The target is the septation regulator SpoVG from Heliobacterium.

Target sequence: MMVTNVKLKKFDAERKVKAVVSVTLDNAFVVHDIKVVESPKGLIVTMPSRKIRSGGYRDIAHPISQEAREMISKAVLDTFERAQIEGASTL

Starting nanobody, numbered sequentially along the chain: QVQLQESGGGLVQPGGSLRLSCAASGTIISLYAMGWYRQAPGKERELVASIFRSGRTEYAESVEGRFTISRDNVKNTLYLQMNSLKPEDTAMYYCRDALYNSWGQGTQVTVSS

This is the structural model for those sequences.
């Protein structure tokens, strides 16, 4: 299983949620509402989730192996950071 | 709050070398991609060199082979080594991370005989 596309949608430099992205797997399956989030340890990638009745959150979709989690996170963060670094020169 | 401060610019002759520094506070530079940019009078600001979280580096075609971006994670400092300088390299140089959208004062590099 491979990430075959990453699409950045929303960017807000002043919020903890820095971007909302869509990731396409194997040219066949898309996951929407993946987020790039600022944390004390750097940028992290969170899966789409919904609020549950007990007050917490449950992922709608998530990787089930560390390899898949790292692959998705790397692809998303590489895309985000390149867009930011390259985009800065236009302003 | 994040602060980036550029230094190390100056006047040099063509063929000379300079090393620029970007001292960072309020952030850990190894956690984010970092870039060096330059702006010459009358031109748009351009990306000169990038270093990504992985350590991968990329360069503008006009400086590849002459400039080297690096970082010292202990000193929390980004560097740009500029060799074989040309008059066309004359510009104000700025550093920036991928996360924040503000520009510092920069450091002036002037290459003339």
């Amino acid at each position: 299983m491979m990430v075959t596309n990453v699409k950045l949608k929303k960017f807000d430099a002043e919020r903890k949620v820095k971007a909302v992205v869509s990731v396409t797997l194997d040219n066949a399956f898309v996951v929407h509402d993946i987020k790039v989030v600022e944390s004390p340890k750097g940028l992290i990638v969170t899966m789409p989730s919904r609020k549950i009745r007990s007050g917490g959150y449950r992922d709608i979709a998530h990787p089930i192996s560390q390899e898949a989690r790292e692959m998705i996170s790397k692809a998303v963060l590489d895309t985000f950071e390149r867009a930011q670094i390259e985009g800065a020169s236009t302003l | 709050q994040v602060q980036l401060q550029e230094s190390g610019g100056g006047l040099v002759q063509p063929g000379g070398s300079l090393r620029l520094s970007c001292a960072a506070s309020g952030t850990i530079i190894s956690l984010y991609a970092m870039g060096w940019y330059r702006q010459a009078p009358g031109k748009e600001r351009e990306l000169v060199a990038s270093i990504f979280r992985s350590g991968r580096t990329e360069y503008a075609e006009s400086v590849e082979g002459r400039f080297t971006i690096s970082r010292d994670n202990v000193k929390n400092t980004l560097y740009l080594q500029m060799n074989s300088l040309k008059p066309e390299d004359t510009a104000m140089y700025y550093c920036r991370d991928a996360l924040y959208n503000s520009w510092g004062q920069g450091t002036q590099v002037t290459v003339s005989s």

All structures and outcomes here are a model's predictions, plausible but not checked by experiment.

The first mutant carries S54->L and R56->S in the binder's CDR2, and computed binding goes up. R56 sat close to the target's R82, so replacing it with a neutral serine probably relieves repulsion. L54 grazes the target's K74, where S54 had no stable contact. Either mutation could contribute, and the mutant with both becomes the parent.

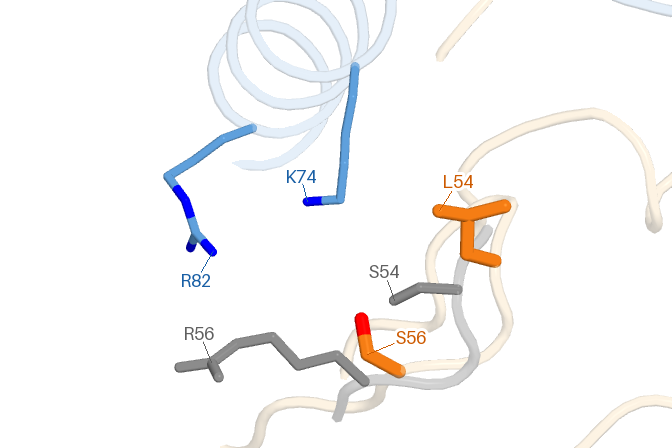
R56->S and S54->L, with old side chains in gray, new ones in orange, and target residues K74 and R82 in blue. Each close-up shows one of several predicted models, with close polar atoms joined by dashes; the discussion ignores those that don't recur across predictions.

With R96->W and L99->F in CDR3, predicted affinity falls sharply. In the parent, R96 hydrogen-bonds to the backbone of the target's Q84, and L99 lies against target residues K18, L43 and F80. The aromatic rings may not fit these sites, but the mutant cannot be placed reliably enough to tell.

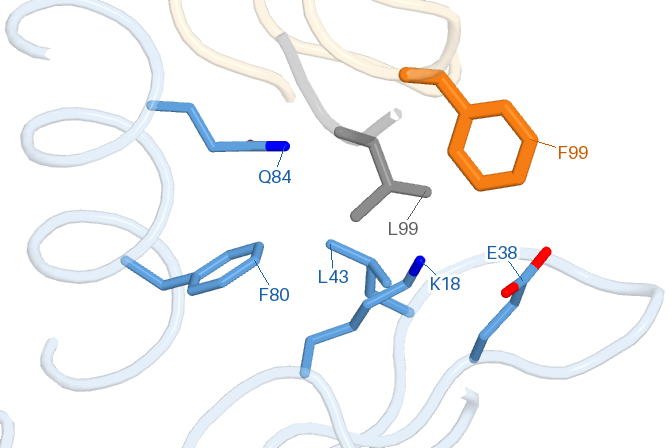
L99->F among target residues K18, E38, L43, F80 and Q84.

Pairing L31->Q in CDR1 with A98->L in CDR3 sends computed binding far down. L31 rests on the target's K41 and G42, while A98 sits against its Q84 and I85, with a backbone hydrogen bond to Q84. Leucine may crowd that close approach, though the mutant's position is uncertain and either mutation could be responsible.

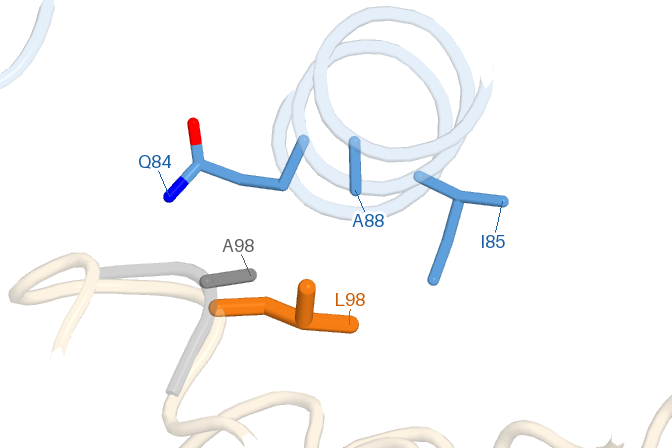
A98->L beside target residues Q84, I85 and A88.

G35->Q in CDR1 and R96->D in CDR3 produce a large fall in predicted affinity. No dependable complex emerges. Glutamine adds bulk where G35 just reaches the target's I85, and aspartate cannot donate arginine's hydrogen bond to the target's Q84 backbone, so both are plausible causes.

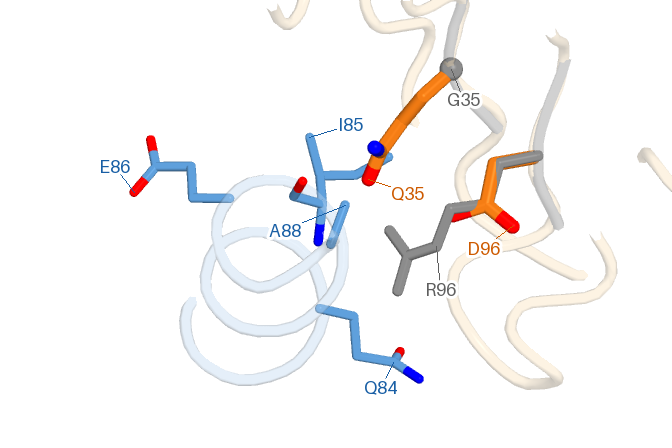
R96->D and G35->Q, overlaid on the parent's pose, with target residues Q84, I85, E86 and A88.

When CDR3 takes A98->H and L99->V, computed binding drops steeply. Histidine may be too large for alanine's place against the target's Q84 and I85, and valine may fall short of leucine's contacts with the target's K18, L43 and F80. Both readings rest on the parent, since the mutant's binding mode is unresolved.

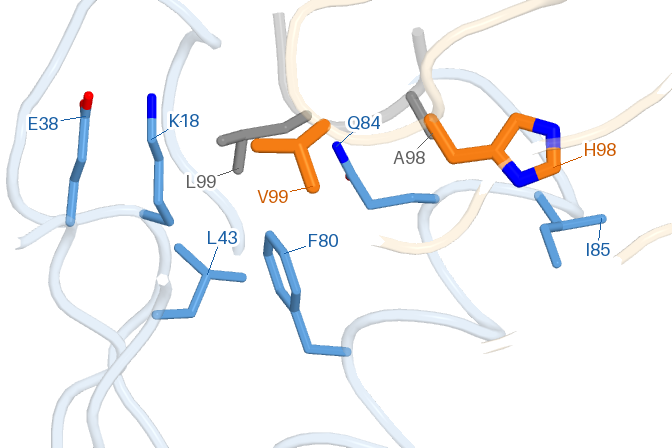
L99->V and A98->H with target residues K18, L43, F80, Q84 and I85.

The next mutant combines R53->L in CDR2 with N101->M in CDR3, and predicted affinity falls a long way. R53 forms salt bridges with the target's D78 and E81, whereas N101 has no lasting contact. Putting a hydrophobic group beside those acids is a likely cost, although there is no trustworthy structure to confirm it.

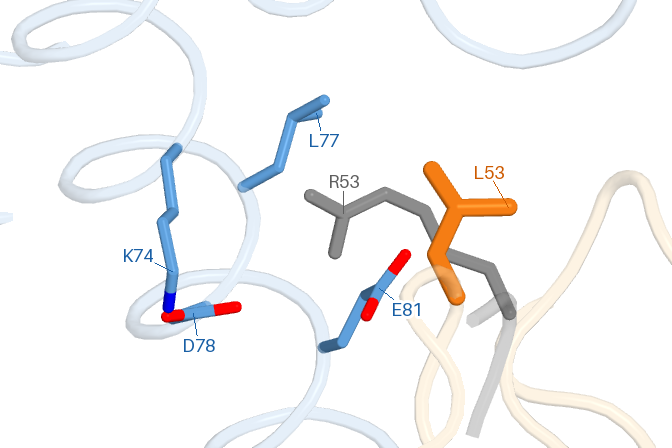
R53->L near target residues K74, L77, D78 and E81.

R96->V and A98->T, both in CDR3, bring computed binding down. T98 keeps alanine's contacts with the target's Q84 and I85. V96, however, loses the hydrogen bond to the Q84 backbone and only skims the target's A88. That loss seems the likelier cause, and it is not offset by the binder's E58 no longer lying near the target's like-charged E86.

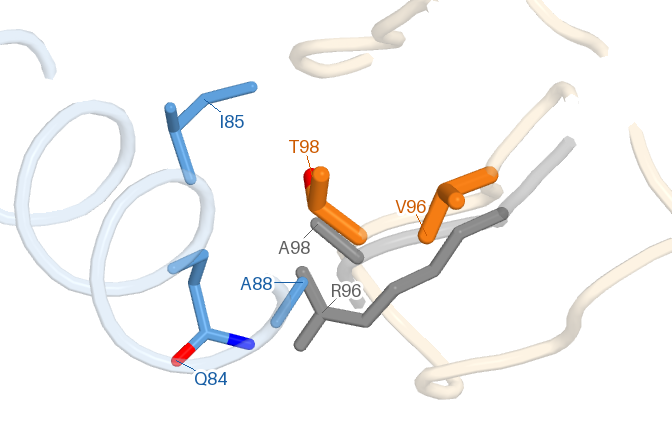
A98->T and R96->V alongside target residues Q84, I85 and A88.

With Y100->H alone in CDR3, predicted affinity rises. Histidine keeps tyrosine's hydrogen bond to the target's E38 without leaning on that residue, and the binder's Y32 gains its own hydrogen bond to E38. The smaller ring may let both donors reach the carboxylate. This mutant becomes the parent.

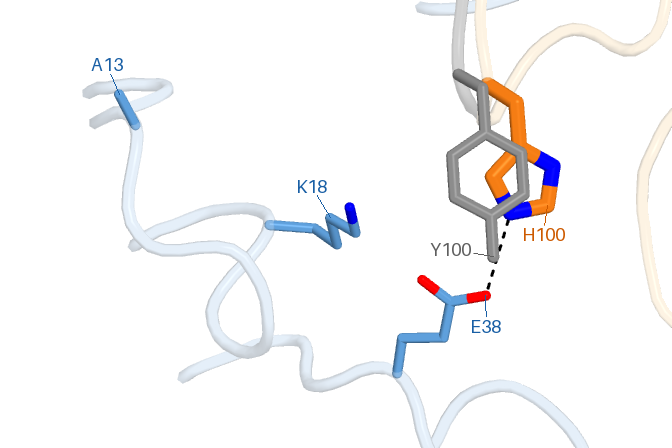
Y100->H with target residues A13, K18 and E38.

Introducing Y32->R and G35->K into CDR1 takes computed binding far down. Y32 bonds to the target's E38 and covers its G42 and L43, while G35 lies at the edge of its I85. The model cannot settle on an arrangement for the mutant, perhaps because the ring is gone or because lysine needs more room than glycine.

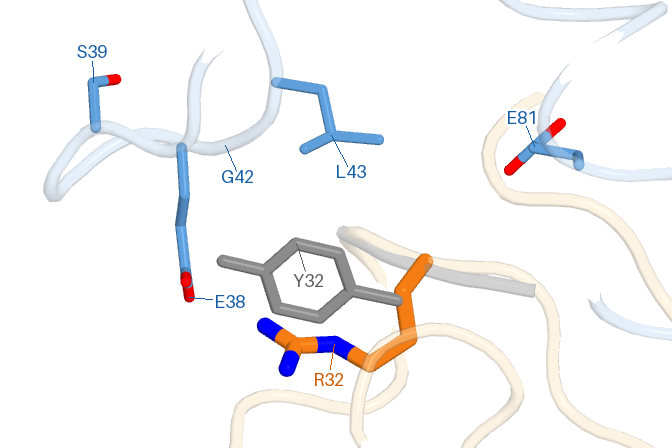
Y32->R, overlaid on the parent's pose, with target residues E38, G42, L43 and E81.

A33->E, a single CDR1 mutation, makes predicted affinity fall heavily. Alanine nestles against the target's E81 and I85. The new contacts cannot be established, but glutamate would bring both bulk and a negative charge next to E81, which probably explains the loss.

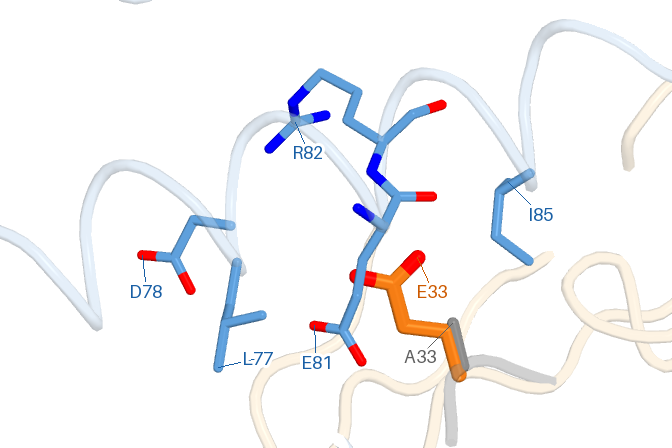
A33->E, overlaid on the parent's pose, with target residues D78, E81, R82 and I85.

For R53->S in CDR2 together with L99->N in CDR3, computed binding goes up. S53 gives up arginine's salt bridges but hydrogen-bonds to the target's E81 through both backbone and side chain. N99 trades leucine's nonpolar contacts for hydrogen bonds to the target's E38 and Q84. The binder's F52 gains contact with target residues D78 and R82, and its L54 with K74, suggesting that the smaller serine lets CDR2 settle onto the helix. These gains apparently outweigh the lost hydrogen bonds from the binder's A33 to E81 and its H100 to E38. Both mutations pass into the parent.

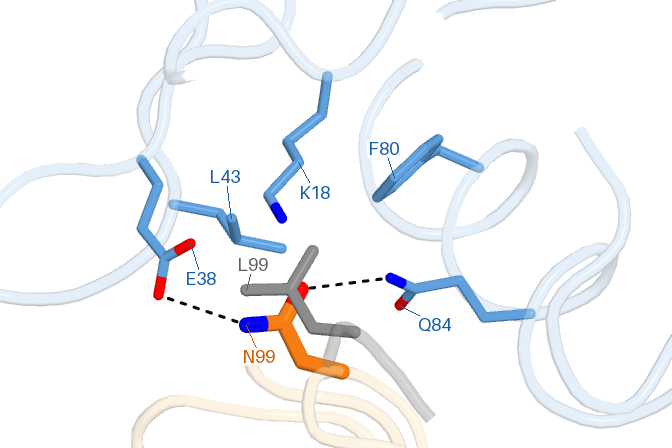
L99->N among target residues K18, E38, L43, F80 and Q84.

Y32->R in CDR1, now paired with L54->P in CDR2, gives a steep fall in predicted affinity. Proline retains leucine's contacts with the target's K74 and L77. R32 loses tyrosine's hold on target residues E38, G42 and L43 and merely brushes E81. The binder's R96 also loses its bonds to the target backbone, and N99 its bond to E38. The contacts point toward position 32, though proline could contribute by distorting its loop.

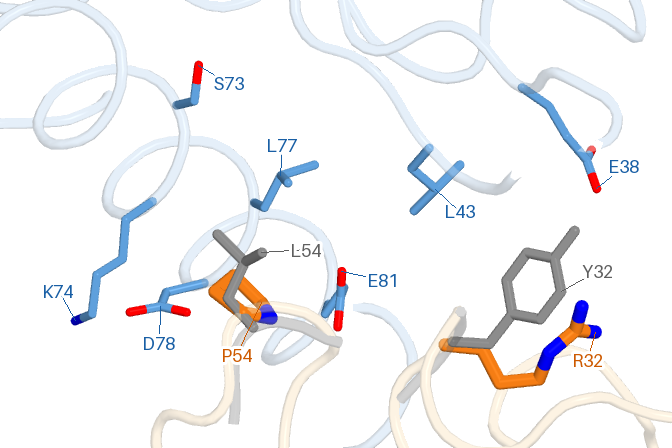
L54->P and Y32->R with target residues E38, L43, K74, L77 and E81.

With S53->P and L54->V in CDR2, computed binding goes down sharply. Proline has neither a backbone NH nor a hydroxyl, and it touches the target's E81 without serine's hydrogen bonds. Valine loses leucine's contacts with the target's K74 and L77. The binder's F52 also leaves D78, and its S56 stops bonding to K74, so the whole loop appears to loosen.

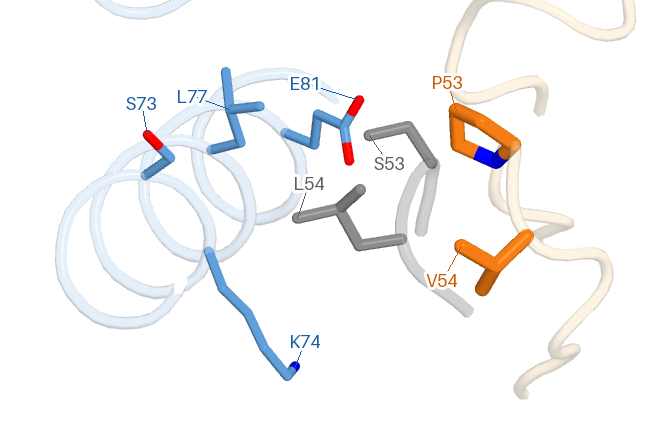
S53->P and L54->V beside target residues S73, K74, L77 and E81.

L54->T and S56->N in CDR2 leave predicted affinity about level. Threonine still meets the target's K74 and L77 and adds a hydrogen bond to its D78. Asparagine keeps serine's bond to D78 but not the one to K74. The gain and loss may cancel, and the parent keeps L54 and S56.

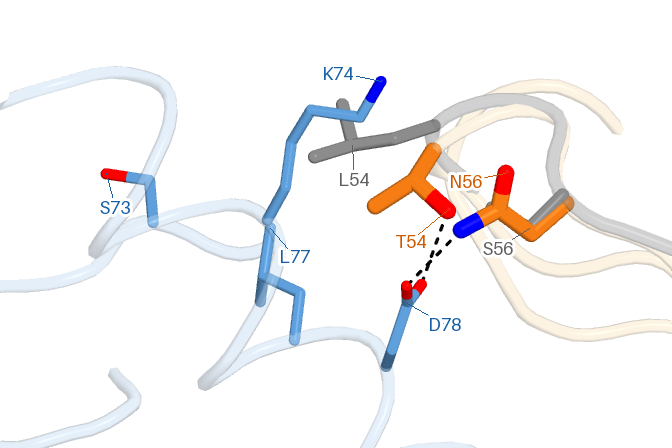
L54->T and S56->N with target residues S73, K74, L77 and D78.

After L31->E in CDR1 and the reversion N99->L in CDR3, computed binding goes down. E31 stays against the target's K41 and G42 and adds a hydrogen bond to the G42 backbone. L99 returns to target residues K18, L43 and F80, giving up the bonds to E38 and Q84. Losing those may be the main cost, even though the binder's H100 regains E38, but an effect of the new charge cannot be excluded.

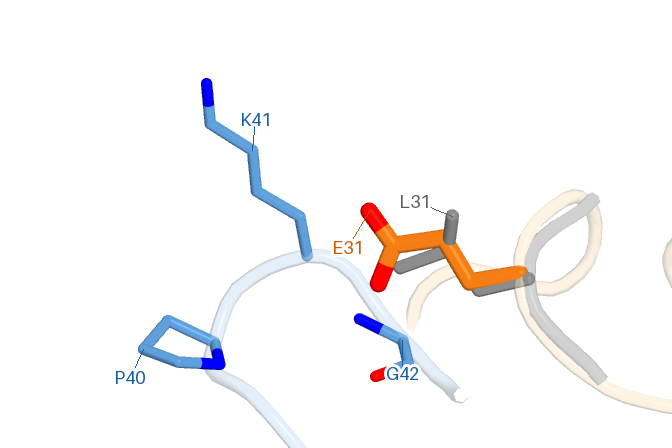
L31->E next to target residues P40, K41 and G42.

Combining S53->F in CDR2 with N99->L makes predicted affinity fall greatly. F53 keeps the backbone bond to the target's E81 but lacks serine's side-chain bond, and L99 again forfeits asparagine's bonds. The binder's F52, L54 and S56 lose contacts with the target's D78, L77 and K74, respectively, as though the ring pushes CDR2 away. Restored hydrogen bonds from the binder's A33 and H100 do not compensate.

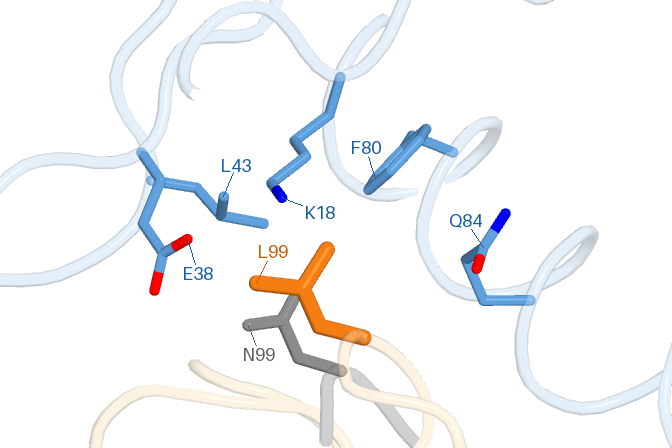
N99->L among target residues K18, E38, L43, F80 and Q84.

In the mutant with Y32->E in CDR1 and A98->Y in CDR3, computed binding is far lower. Glutamate would put a like charge where Y32 bonds to the target's E38, and tyrosine would put a large ring where A98 meets the target's Q84 and I85. The modelled complex is too uncertain to separate these explanations.

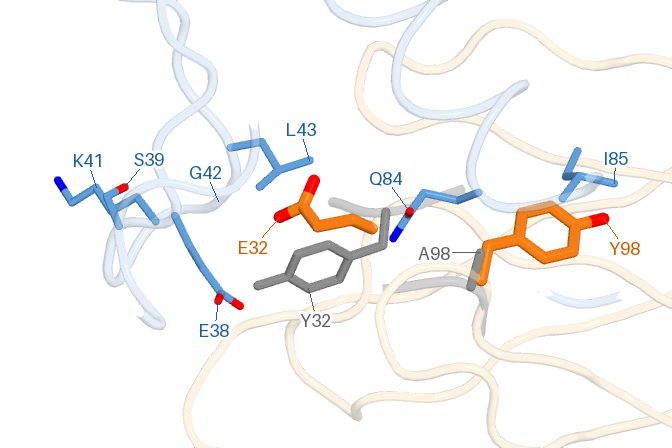
Y32->E and A98->Y with target residues E38, G42, L43, Q84 and I85.

A33->G in CDR1 leaves predicted affinity essentially unchanged. Removing the methyl group weakens contact with the target's E81 and I85. The binder's R96 loses its bond to the I85 backbone, while its F52 gains contact with I85, possibly making up the difference. The parent keeps alanine.

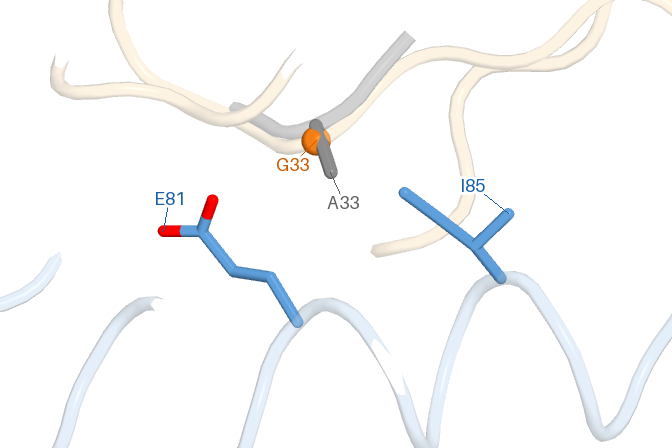
A33->G beside target residues E81 and I85.

The best design carries R53->S, S54->L, R56->S, L99->N and Y100->H. Its predicted affinity is far above that of the starting nanobody, and its interface is modelled with confidence.

Final sequence: QVQLQESGGGLVQPGGSLRLSCAASGTIISLYAMGWYRQAPGKERELVASIFSLGSTEYAESVEGRFTISRDNVKNTLYLQMNSLKPEDTAMYYCRDANHNSWGQGTQVTVSS

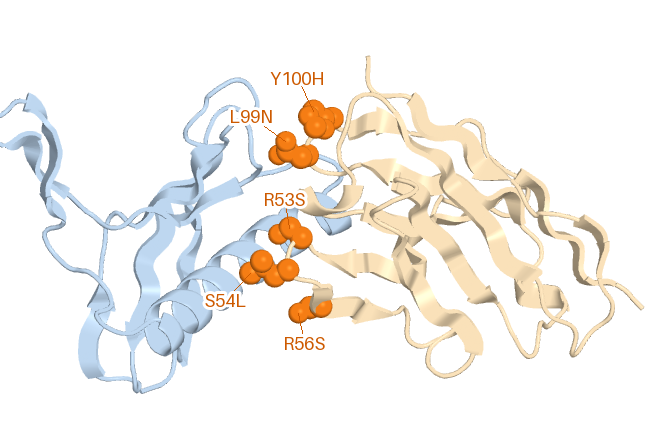
The whole final complex, with the target in pale blue, the binder in pale orange, and side chains that differ from the start as orange spheres.

The predictions favor a binder that follows the target's helix from K74 to I85 and offers hydrogen-bond donors to its E38. In CDR2, that means small polar residues at 53 and 56, facing the target's E81 and D78, and leucine or threonine at 54 against its K74 and L77. The binder's F52 lies across the helix, and its E58 pairs with the target's R82. Around the target's E38, the favored binder residues are Y32, N99 and H100, although only histidine's benefit is shown in isolation, and its own bond to E38 is absent from the final design. At the helix end, the binder's Y37 and R96 bond to the target backbone, while small residues at 33 and 98 sit against I85.

The predictions argue against glutamate at binder position 33. Less directly, since these mutations come in pairs, they also argue against replacing Y32 or R96, against large side chains at 35 or 98, against leucine, phenylalanine or proline at 53, and against a positive charge at 56 near the target's R82.